An exposed methionine, set between two glycines in a loop, is the landmark of this site on 3-dehydroquinate dehydratase. A β-strand with an accessible edge leads into the loop, and a helix bearing two tyrosines leads out.

Target sequence: MARVFVLNGVNLGALGTRRPEVYGTLTLGDIERRLRERFPKVGFEFRQTDYEGEMVGFVHEARESDGIVINPGAWTHYSYALHDALEAVEGVPKVEVHLSNVHAREPWRRHSVISPAVEAVVAGMGPYGYEVAVGYVLGRSEARRGDPPEVNP

Starting minibinder, 82 residues: MEIPFDVDDMKEPNDEISFDLSDDEVAAMLRDDATNAVLTVRDLPNGAFAIRPDPKEKKLKIRRMAPDEDPADIIELDDDDN

Predicted starting complex, target first:
């Protein structure tokens, strides 16, 4: 059974209620429910924190996993601590997710210090970027084994 | 449930796969005005993939972009030229 960490950083606990015209109406709970529904054979570890040090800890915990899907929130733009934590985890597919594909008001919102520490980035699509990101990390694991795709029961 | 996908199997420009969307997912995408997105894979040559919702077919489509396509034309990203 594949084990995937889905990590959501600062302020993402307010997803679905904060500025839904920018971030959409789905909550993290909605995203978790949809991911479990779509990938019922995956062992998901869903974590959200507003504390940078706690997120670093989650990243290190995920070194034994089969994939990391991370939406860092505002840490995207300035957290070198998170960058270094992600970089230190080797052999695990890592995907950064961003909800919005609209223009940021401030130029610094367009830059990611996290993206060099991950292998792929999904930008746009709101919450559905998570499903693509999970599909990507699972495909990496199954491709290395050469197994045919599993059929949903 | 959609099968996990491997971008290494999408070798040719315009190779495409799709994920099924539920009625609830379609409704949420329309309500949220969901638009195109890009998956970028760093170590894959020309490794950009256009992600497109198709509410009519109830699909989310992922297509390997051609080398002459610009990811900025799919979504607005921070880039060198504005």
């Amino acid at each position: 059974m594949a084990r995937v960490f889905v990590l959501n950083g600062v302020n993402l606990g307010a997803l679905g209620t904060r500025r839904p015209e920018v971030y959409g109406t789905l909550t993290l709970g909605d995203i978790e429910r949809r991911l479990r529904e779509r990938f019922p054979k995956v062992g998901f570890e869903f974590r959200q924190t507003d504390y940078e040090g706690e997120m670093v800890g989650f990243v290190h915990e995920a070194r034994e996993s089969d994939g990391i899907v991370i939406n860092p929130g505002a840490w995207t733009h300035y957290s070198y601590a998170l960058h270094d934590a992600l970089e230190a985890v080797e052999g695990v597919p890592k995907v950064e997710v961003h909800l919005s594909n609209v223009h940021a008001r401030e130029p610094w919102r367009r830059h990611s210090v996290i993206s060099p520490a991950v292998e792929a980035v999904v930008a746009g699509m709101g919450p559905y970027g998570y499903e693509v990101a999970v599909g990507y990390v699972l495909g990496r694991s199954e491709a290395r084994r050469g197994d045919p795709p599993e059929v949903n029961p | 449930m959609e099968i996990p996908f491997d971008v290494d199997d999408m070798k040719e420009p315009n190779d495409e796969i799709s994920f099924d969307l539920s009625d609830d997912e379609v409704a949420a995408m329309l309500r949220d005005d969901a638009t195109n997105a890009v998956l970028t894979v760093r170590d894959l040559p020309n490794g950009a993939f256009a992600i497109r919702p198709d509410p009519k077919e109830k699909k989310l489509k992922i297509r390997r972009m051609a080398p002459d396509e610009d990811p900025a034309d799919i979504i607005e990203l921070d880039d060198d030229d504005n």

All structures and outcomes here are computed predictions, not laboratory measurements.

The binder's second strand pairs with the target's edge, Val38, Thr40 and the adjoining Arg42 making backbone hydrogen bonds to target Ala123, Val121 and Glu119. Its N-terminal loop lies along the target helix, with Asp6 and Asp8 forming salt bridges to target Arg140, while its first helix meets target Tyr128. Several binder side chains gather around the target's methionine, Met125. Each mutant is built on the running best and compared with it, and only replacements from an improved mutant are carried forward.

## Mutant 1: positions 3 and 19

Ile3Phe changes a loop residue that grazes target Glu150, and Phe19Met a first-strand residue resting on target Val132. The predicted effect is neutral. Phe3 settles against target Phe39, Val132 and Gly135, and Met19 against target Arg38 and Glu131. These gains may be offset, since binder Phe5 loses its backbone hydrogen bond and binder Ile51 and Leu60 leave target Met125.

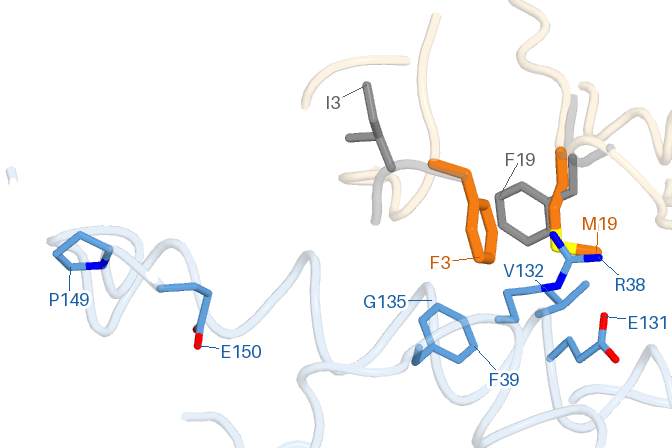
Ile3Phe and Phe19Met, with old side chains gray, new ones orange, and target residues including Arg38, Phe39 and Val132 blue. Here and below, any dashes link polar atoms that lie close in one sampled model; the text goes by what most predictions agree on, which may be fewer bonds.

## Mutant 2: position 37

Ala37Tyr enlarges a second-strand residue lying against target Gly124 and Met125. Its predicted effect is negative. The tyrosine spreads across target Ala123 to Gly126 and Tyr128, and hydrogen-bonds to the Met125 backbone. However, binder Ile51, Pro53 and Leu60 all lose that methionine, suggesting that the ring wedges its neighbours away.

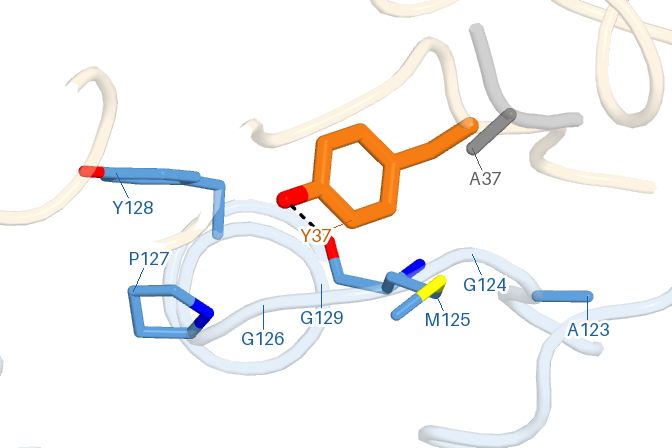
Ala37Tyr beside the target segment from Ala123 to Gly129.

## Mutant 3: position 2

Glu2Ala removes an N-terminal carboxylate that only brushes target Arg38. The prediction is essentially unchanged. Alanine finds no lasting partner, and the glutamate probably contributes little to begin with.

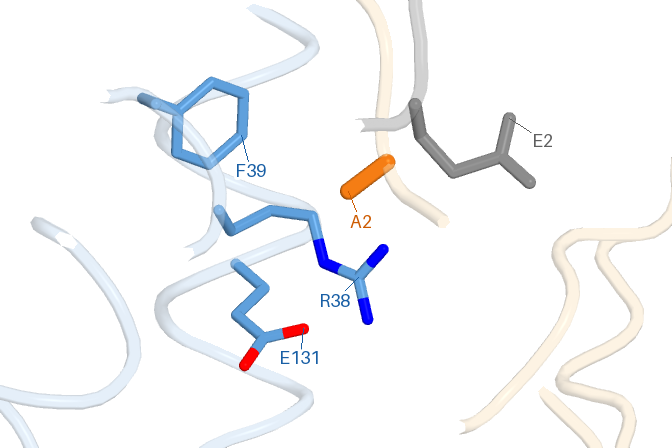
Glu2Ala with target Arg38, Phe39 and Glu131.

## Mutant 4: positions 5 and 78

Phe5Trp enlarges the loop aromatic covering target Val132, Gly135 and Tyr136, while Asp78Glu lengthens a second-helix residue with no stable target contact. Together they have a neutral predicted effect. Tryptophan keeps the same partners and adds a hydrogen bond to the target Val132 backbone, and Glu78 just reaches target His103. Phenylalanine apparently covers this patch well enough.

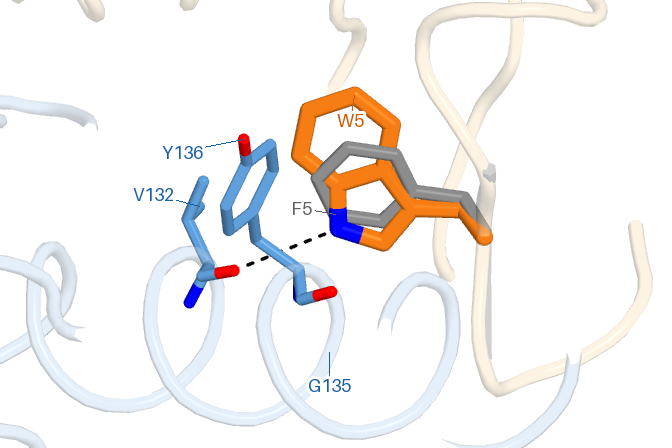
Phe5Trp against target Val132, Gly135 and Tyr136.

## Mutant 5: position 66

Ala66Gly takes a methyl group from a binder loop outside the interface. The predicted effect is negligible, as seems reasonable when the glycine does not engage the target either.

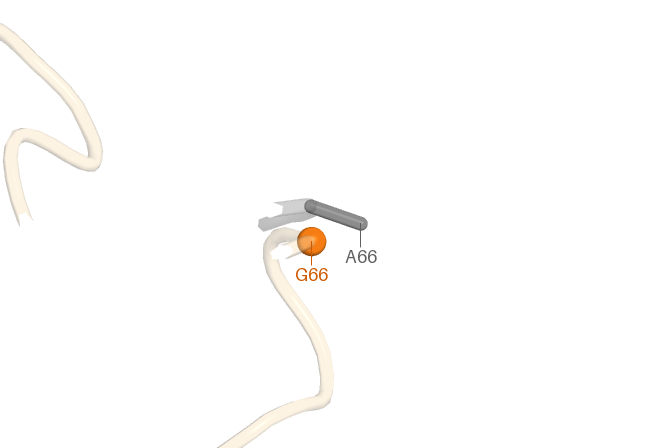
Ala66Gly, with no target residue near enough to draw.

## Mutant 6: position 78

Asp78Gln removes the charge from a second-helix residue that has no persistent target partner. This is neutral in the prediction. Glutamine finds no partner either, so the charge here seems unimportant.

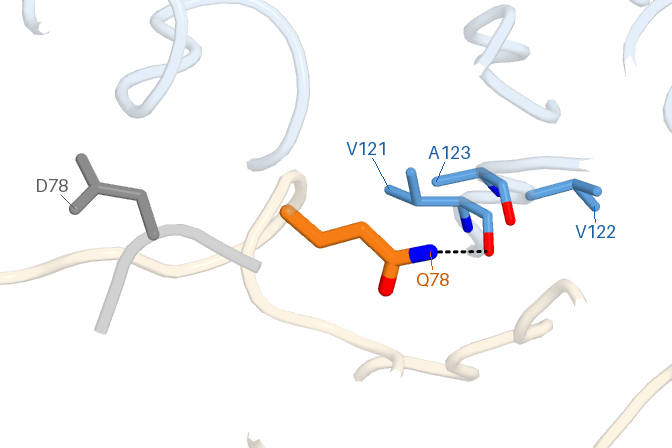
Asp78Gln with target Val121, Val122 and Ala123, the old binder laid onto the new pose.

## Mutant 7: positions 4 and 37

Pro4Thr replaces a loop proline touching target Leu138 and Glu142, and Ala37Gly removes the methyl facing target Gly124 and Met125. The predicted effect is positive, and both replacements enter the running best.

Thr4 retains target Leu138, while Gly37 only skims target Ala123 to Met125. Binder Met1 gains a backbone hydrogen bond to target Arg38 as binder Asp20 loses one, and binder Ile3 comes to lie against that arginine. Binder Glu25 and Leu60 give up their packing with target Tyr128 and Met125, respectively. Removing the proline may free the N-terminus, or glycine may ease the strand's fit, but neither replacement is tested alone.

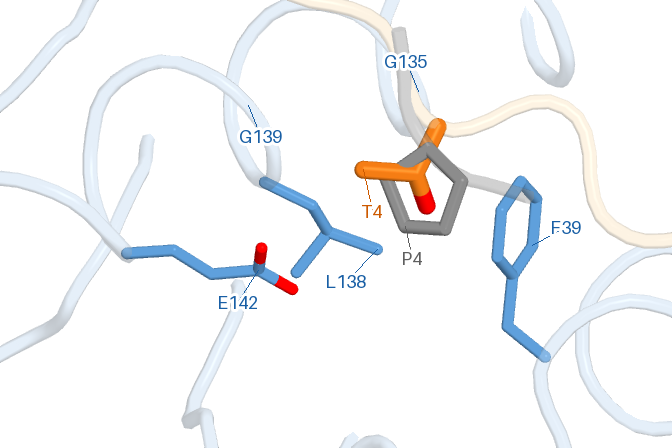
Pro4Thr with target Phe39, Gly135, Leu138, Gly139 and Glu142.

## Mutant 8: the termini

Met1Gly trims the residue whose backbone bonds to target Arg38, and Asn82Gln alters the free C-terminus. The predicted effect is neutral. Gln82 stays unengaged and Gly1 keeps the hydrogen bond, which plausibly explains the tolerance in this setting.

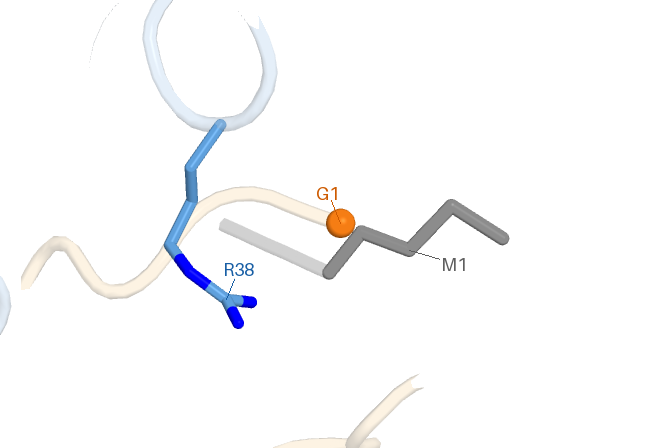
Met1Gly beside target Arg38.

## Mutant 9: positions 8 and 78

Asp8Glu lengthens a loop side chain salt-bridged to target Arg140, and Asp78Ser changes one without a regular target contact. No appreciable predicted effect follows. Ser78 remains free, Glu8 only grazes the arginine, and binder Asp6 loses its salt bridge too. These charge pairs appear dispensable here.

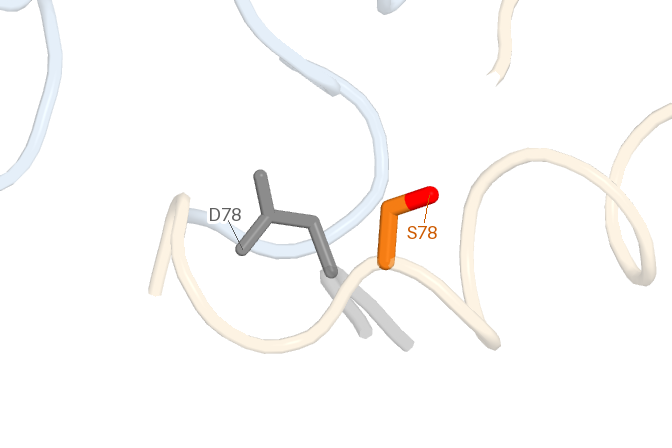
Asp78Ser, the old binder laid onto the new pose, with no target residue within drawing range.

## Mutant 10: position 53

Pro53Val replaces a third-strand proline at the fringe of target Met125. Here the predicted effect is positive, so Val53 joins the running best.

Valine itself still scarcely reaches the methionine. The gains lie elsewhere, with binder Asp32 now against target Tyr128 and binder Ala34 against Met125. Valine is β-branched and has the backbone NH that proline lacks, so it probably suits the strand better and helps position the surrounding structure.

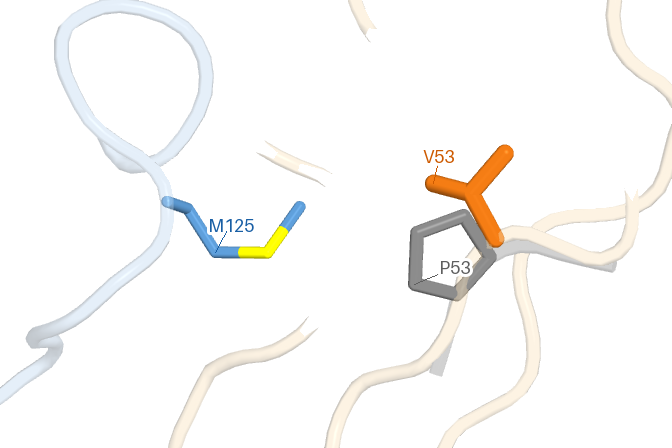
Pro53Val near target Met125.

## Mutant 11: position 1

Met1Gly, now alone, removes the side chain from the residue whose backbone holds target Arg38. The predicted effect is strongly negative. Gly1 lets go and the pose shifts: binder Asp6 and Asp8 lose target Arg140, binder Asp32 loses its packing with target Tyr128, and binder Ile75 picks up target Trp108. Glycine may loosen the terminus, but its tolerance in mutant 8 suggests that the cost depends on the surrounding sequence.

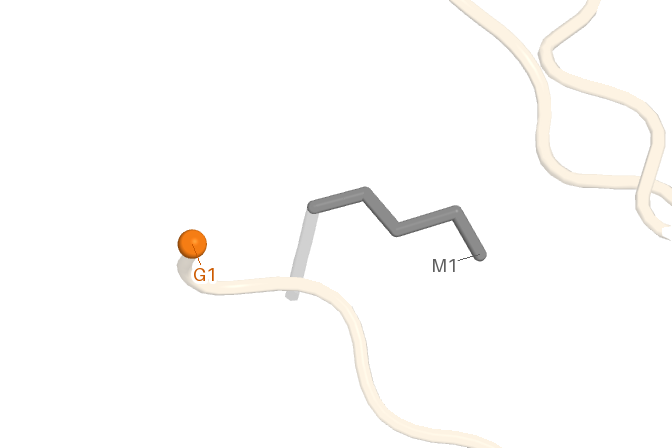
Met1Gly, the old binder laid onto the new pose, with no target residue close enough to show.

## Mutant 12: position 28

Ala28Ser adds a hydroxyl to a first-helix residue that touches target Tyr128 and hydrogen-bonds to it through the backbone. The effect is predicted to be neutral. Serine preserves these interactions and adds its own bond to the tyrosine, perhaps only repaying the cost of taking the hydroxyl out of water.

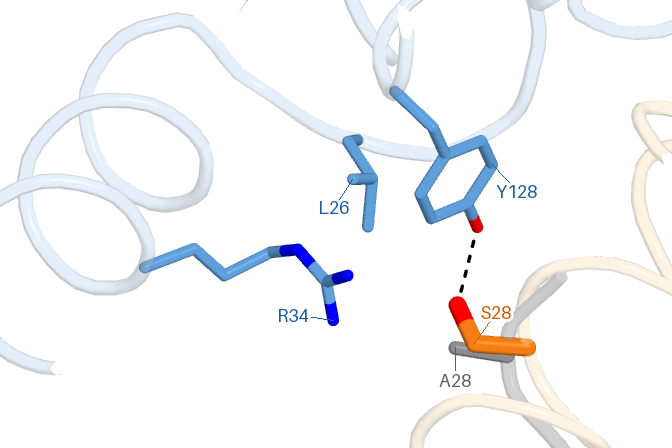
Ala28Ser with target Leu26, Arg34 and Tyr128.

## Mutant 13: leucine at 40

Thr40Leu changes a second-strand residue whose backbone pairs with target Val121. A large negative predicted effect results. The binder can no longer be placed reliably, so there are no new contacts to interpret. Leucine may support the strand pairing less well than threonine, which strongly favors β structure.

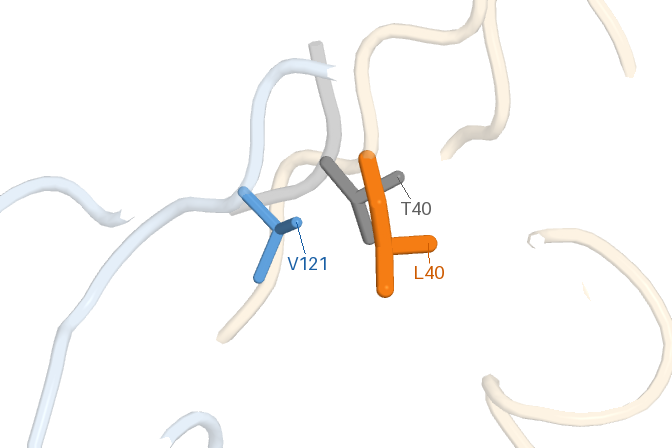
Thr40Leu opposite target Val121.

## Mutant 14: tyrosine at 40

Thr40Tyr puts an aromatic ring on that same backbone partner of target Val121. The predicted effect is neutral. Tyrosine maintains the pairing and leans on the valine, although binder Ile75 slips off target Asn101. Neither small size nor β-branching is therefore required, and what threonine and tyrosine share may be their preference for strands.

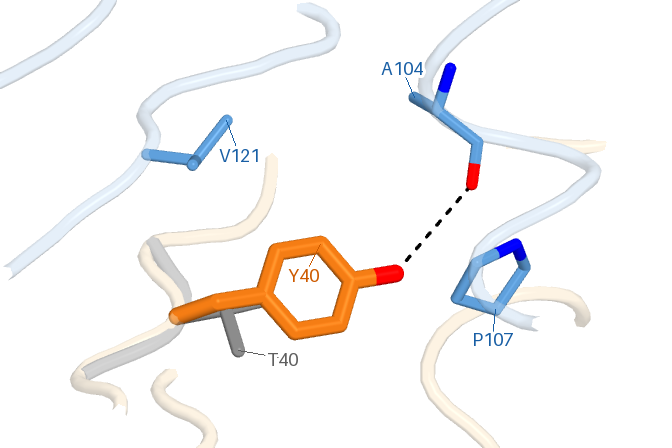
Thr40Tyr with target Ala104, Pro107 and Val121.

## Mutant 15: position 79

Asp79Ala shortens a residue in the binder's tail that lightly brushes target His103. The prediction hardly moves. Alanine makes no sustained contact, and the original one is probably incidental.

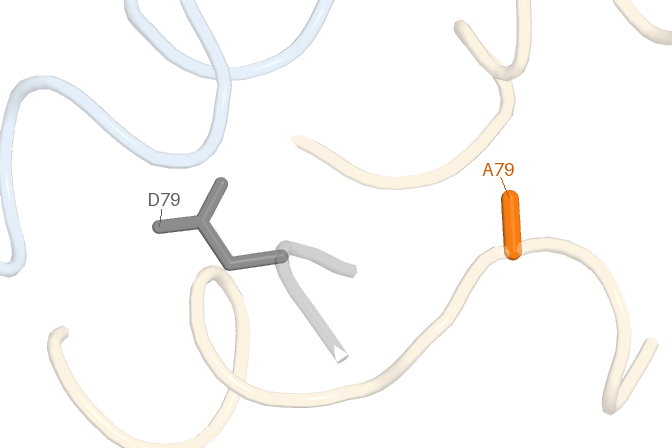
Asp79Ala, the old binder laid onto the new pose, with no target residue near enough to appear.

## Mutant 16: positions 7, 39 and 62

Val7Ala shrinks a loop residue resting on target Tyr136. Leu39Tyr enlarges a second-strand residue in light contact with target Ala120 to Val122 and Tyr136, and Ile62Leu reshapes a fourth-strand residue skimming target Val132. Their combined predicted effect is strongly negative, and no dependable arrangement of the complex emerges. Lost packing or crowding around target Tyr136 is plausible, but the blame cannot be assigned to one replacement.

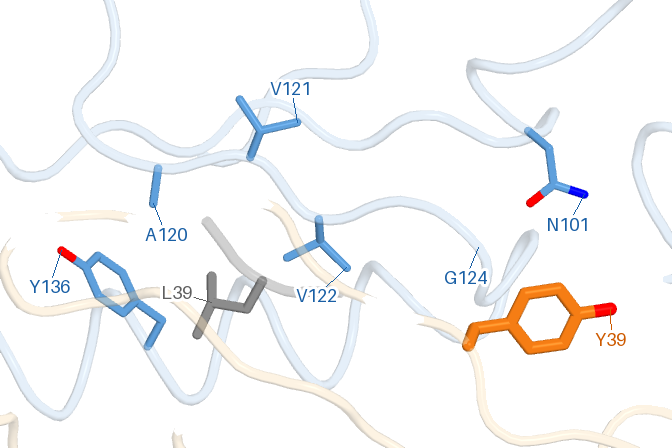
Leu39Tyr, the mutant laid onto the earlier design's pose, with target residues including Ala120, Val122 and Tyr136.

## Mutant 17: positions 5 and 8

Phe5Trp enlarges the ring over target Val132, Gly135 and Tyr136, while Asp8Ser removes a carboxylate paired with target Arg140. The predicted effect is negative. Trp5 holds the same patch, but Ser8 disengages and binder Asp6 also loses its salt bridge.

Since tryptophan is tolerated in mutant 4, suspicion falls on the serine, though it is not isolated. Mutant 9 loses the same salt bridges without penalty, so the difference may be that position 8 now leaves the arginine entirely.

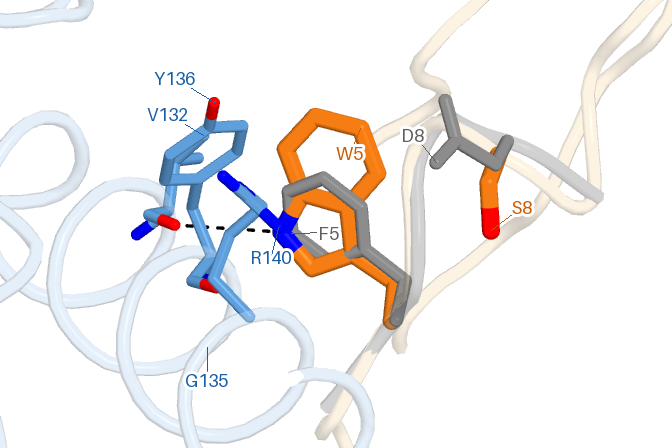
Phe5Trp and Asp8Ser with target Val132, Gly135, Tyr136 and Arg140.

## Mutant 18: positions 5 and 32

Phe5Tyr adds a hydroxyl to the ring on that same helical patch. Asp32Leu replaces a first-helix residue that touches target Gly24 and hydrogen-bonds to target Thr25 and Tyr128. Overall, the predicted effect is neutral. Tyr5 keeps its packing and bonds to the target Val132 backbone, but lacks the backbone bond to Gly135. Leu32 exchanges the polar network for contact with target Pro127. Gains and losses may roughly cancel.

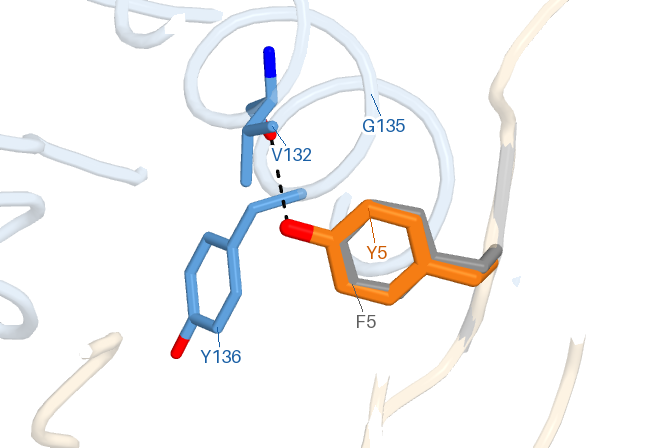
Phe5Tyr against target Val132, Gly135 and Tyr136.

## Mutant 19: positions 1, 8 and 78

Met1Gly trims the backbone partner of target Arg38, Asp8Tyr replaces a salt-bridge partner of target Arg140, and Asp78Ser alters an unengaged helix residue. The predicted effect is positive, and all three are carried forward.

Gly1 keeps its hydrogen bond, Tyr8 lies against target Arg140, and binder Asp6 retains its salt bridge. Ser78 stays free, while binder Ile75 gains a backbone hydrogen bond to target Asn101. Aromatic rings pack well against arginine, making Tyr8 an attractive explanation, but its contribution is not separated from the others.

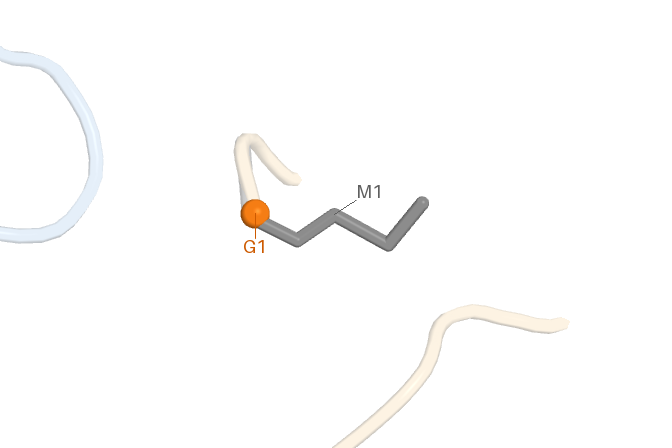
Met1Gly, with no target residue close enough to be drawn.

## The overall best and what the target favors

Mutant 19 is the overall best, carrying Met1Gly, Pro4Thr, Asp8Tyr, Ala37Gly, Pro53Val and Asp78Ser. Relative to the start, the predicted effect is strongly positive, and the interface is modelled with confidence.

Final sequence: GEITFDVYDMKEPNDEISFDLSDDEVAAMLRDDATNGVLTVRDLPNGAFAIRVDPKEKKLKIRRMAPDEDPADIIELSDDDN

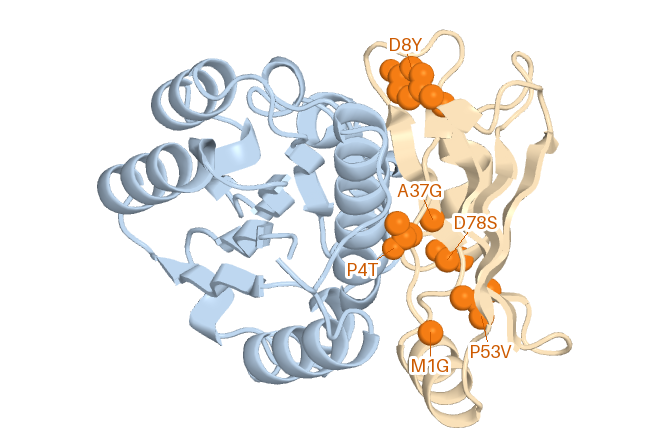
The final complex, with the target pale blue, the binder pale orange, and side chains that differ from the start as orange spheres.

The predictions favor a binder that extends the target's sheet through the backbones of positions 38, 40 and 42, with threonine or tyrosine at 40. Beside target Met125, they favor a small residue at 37, nonpolar contacts from binder Ala34 and Ile51, and valine over proline at 53.

Along the target helix, the favored binder has an aromatic ring at 5 and aliphatic side chains at 7, 39 and 41 around target Tyr136. Binder Ala28, Met29 and Asp32 surround target Tyr128. At the margins, binder Asp6 and Tyr8 hold target Arg140, binder Glu25 and the N-terminal backbone hold target Arg38, and binder Ile75 covers target Asn101, His103 and Ala104.

The predictions disfavor tyrosine at 37, leucine at 40, Phe5Trp with Asp8Ser, and the combination of Val7Ala, Leu39Tyr and Ile62Leu. Glycine at 1 is acceptable only in some sequence contexts, and extra hydrogen bonds bring little predicted benefit where the surfaces already fit.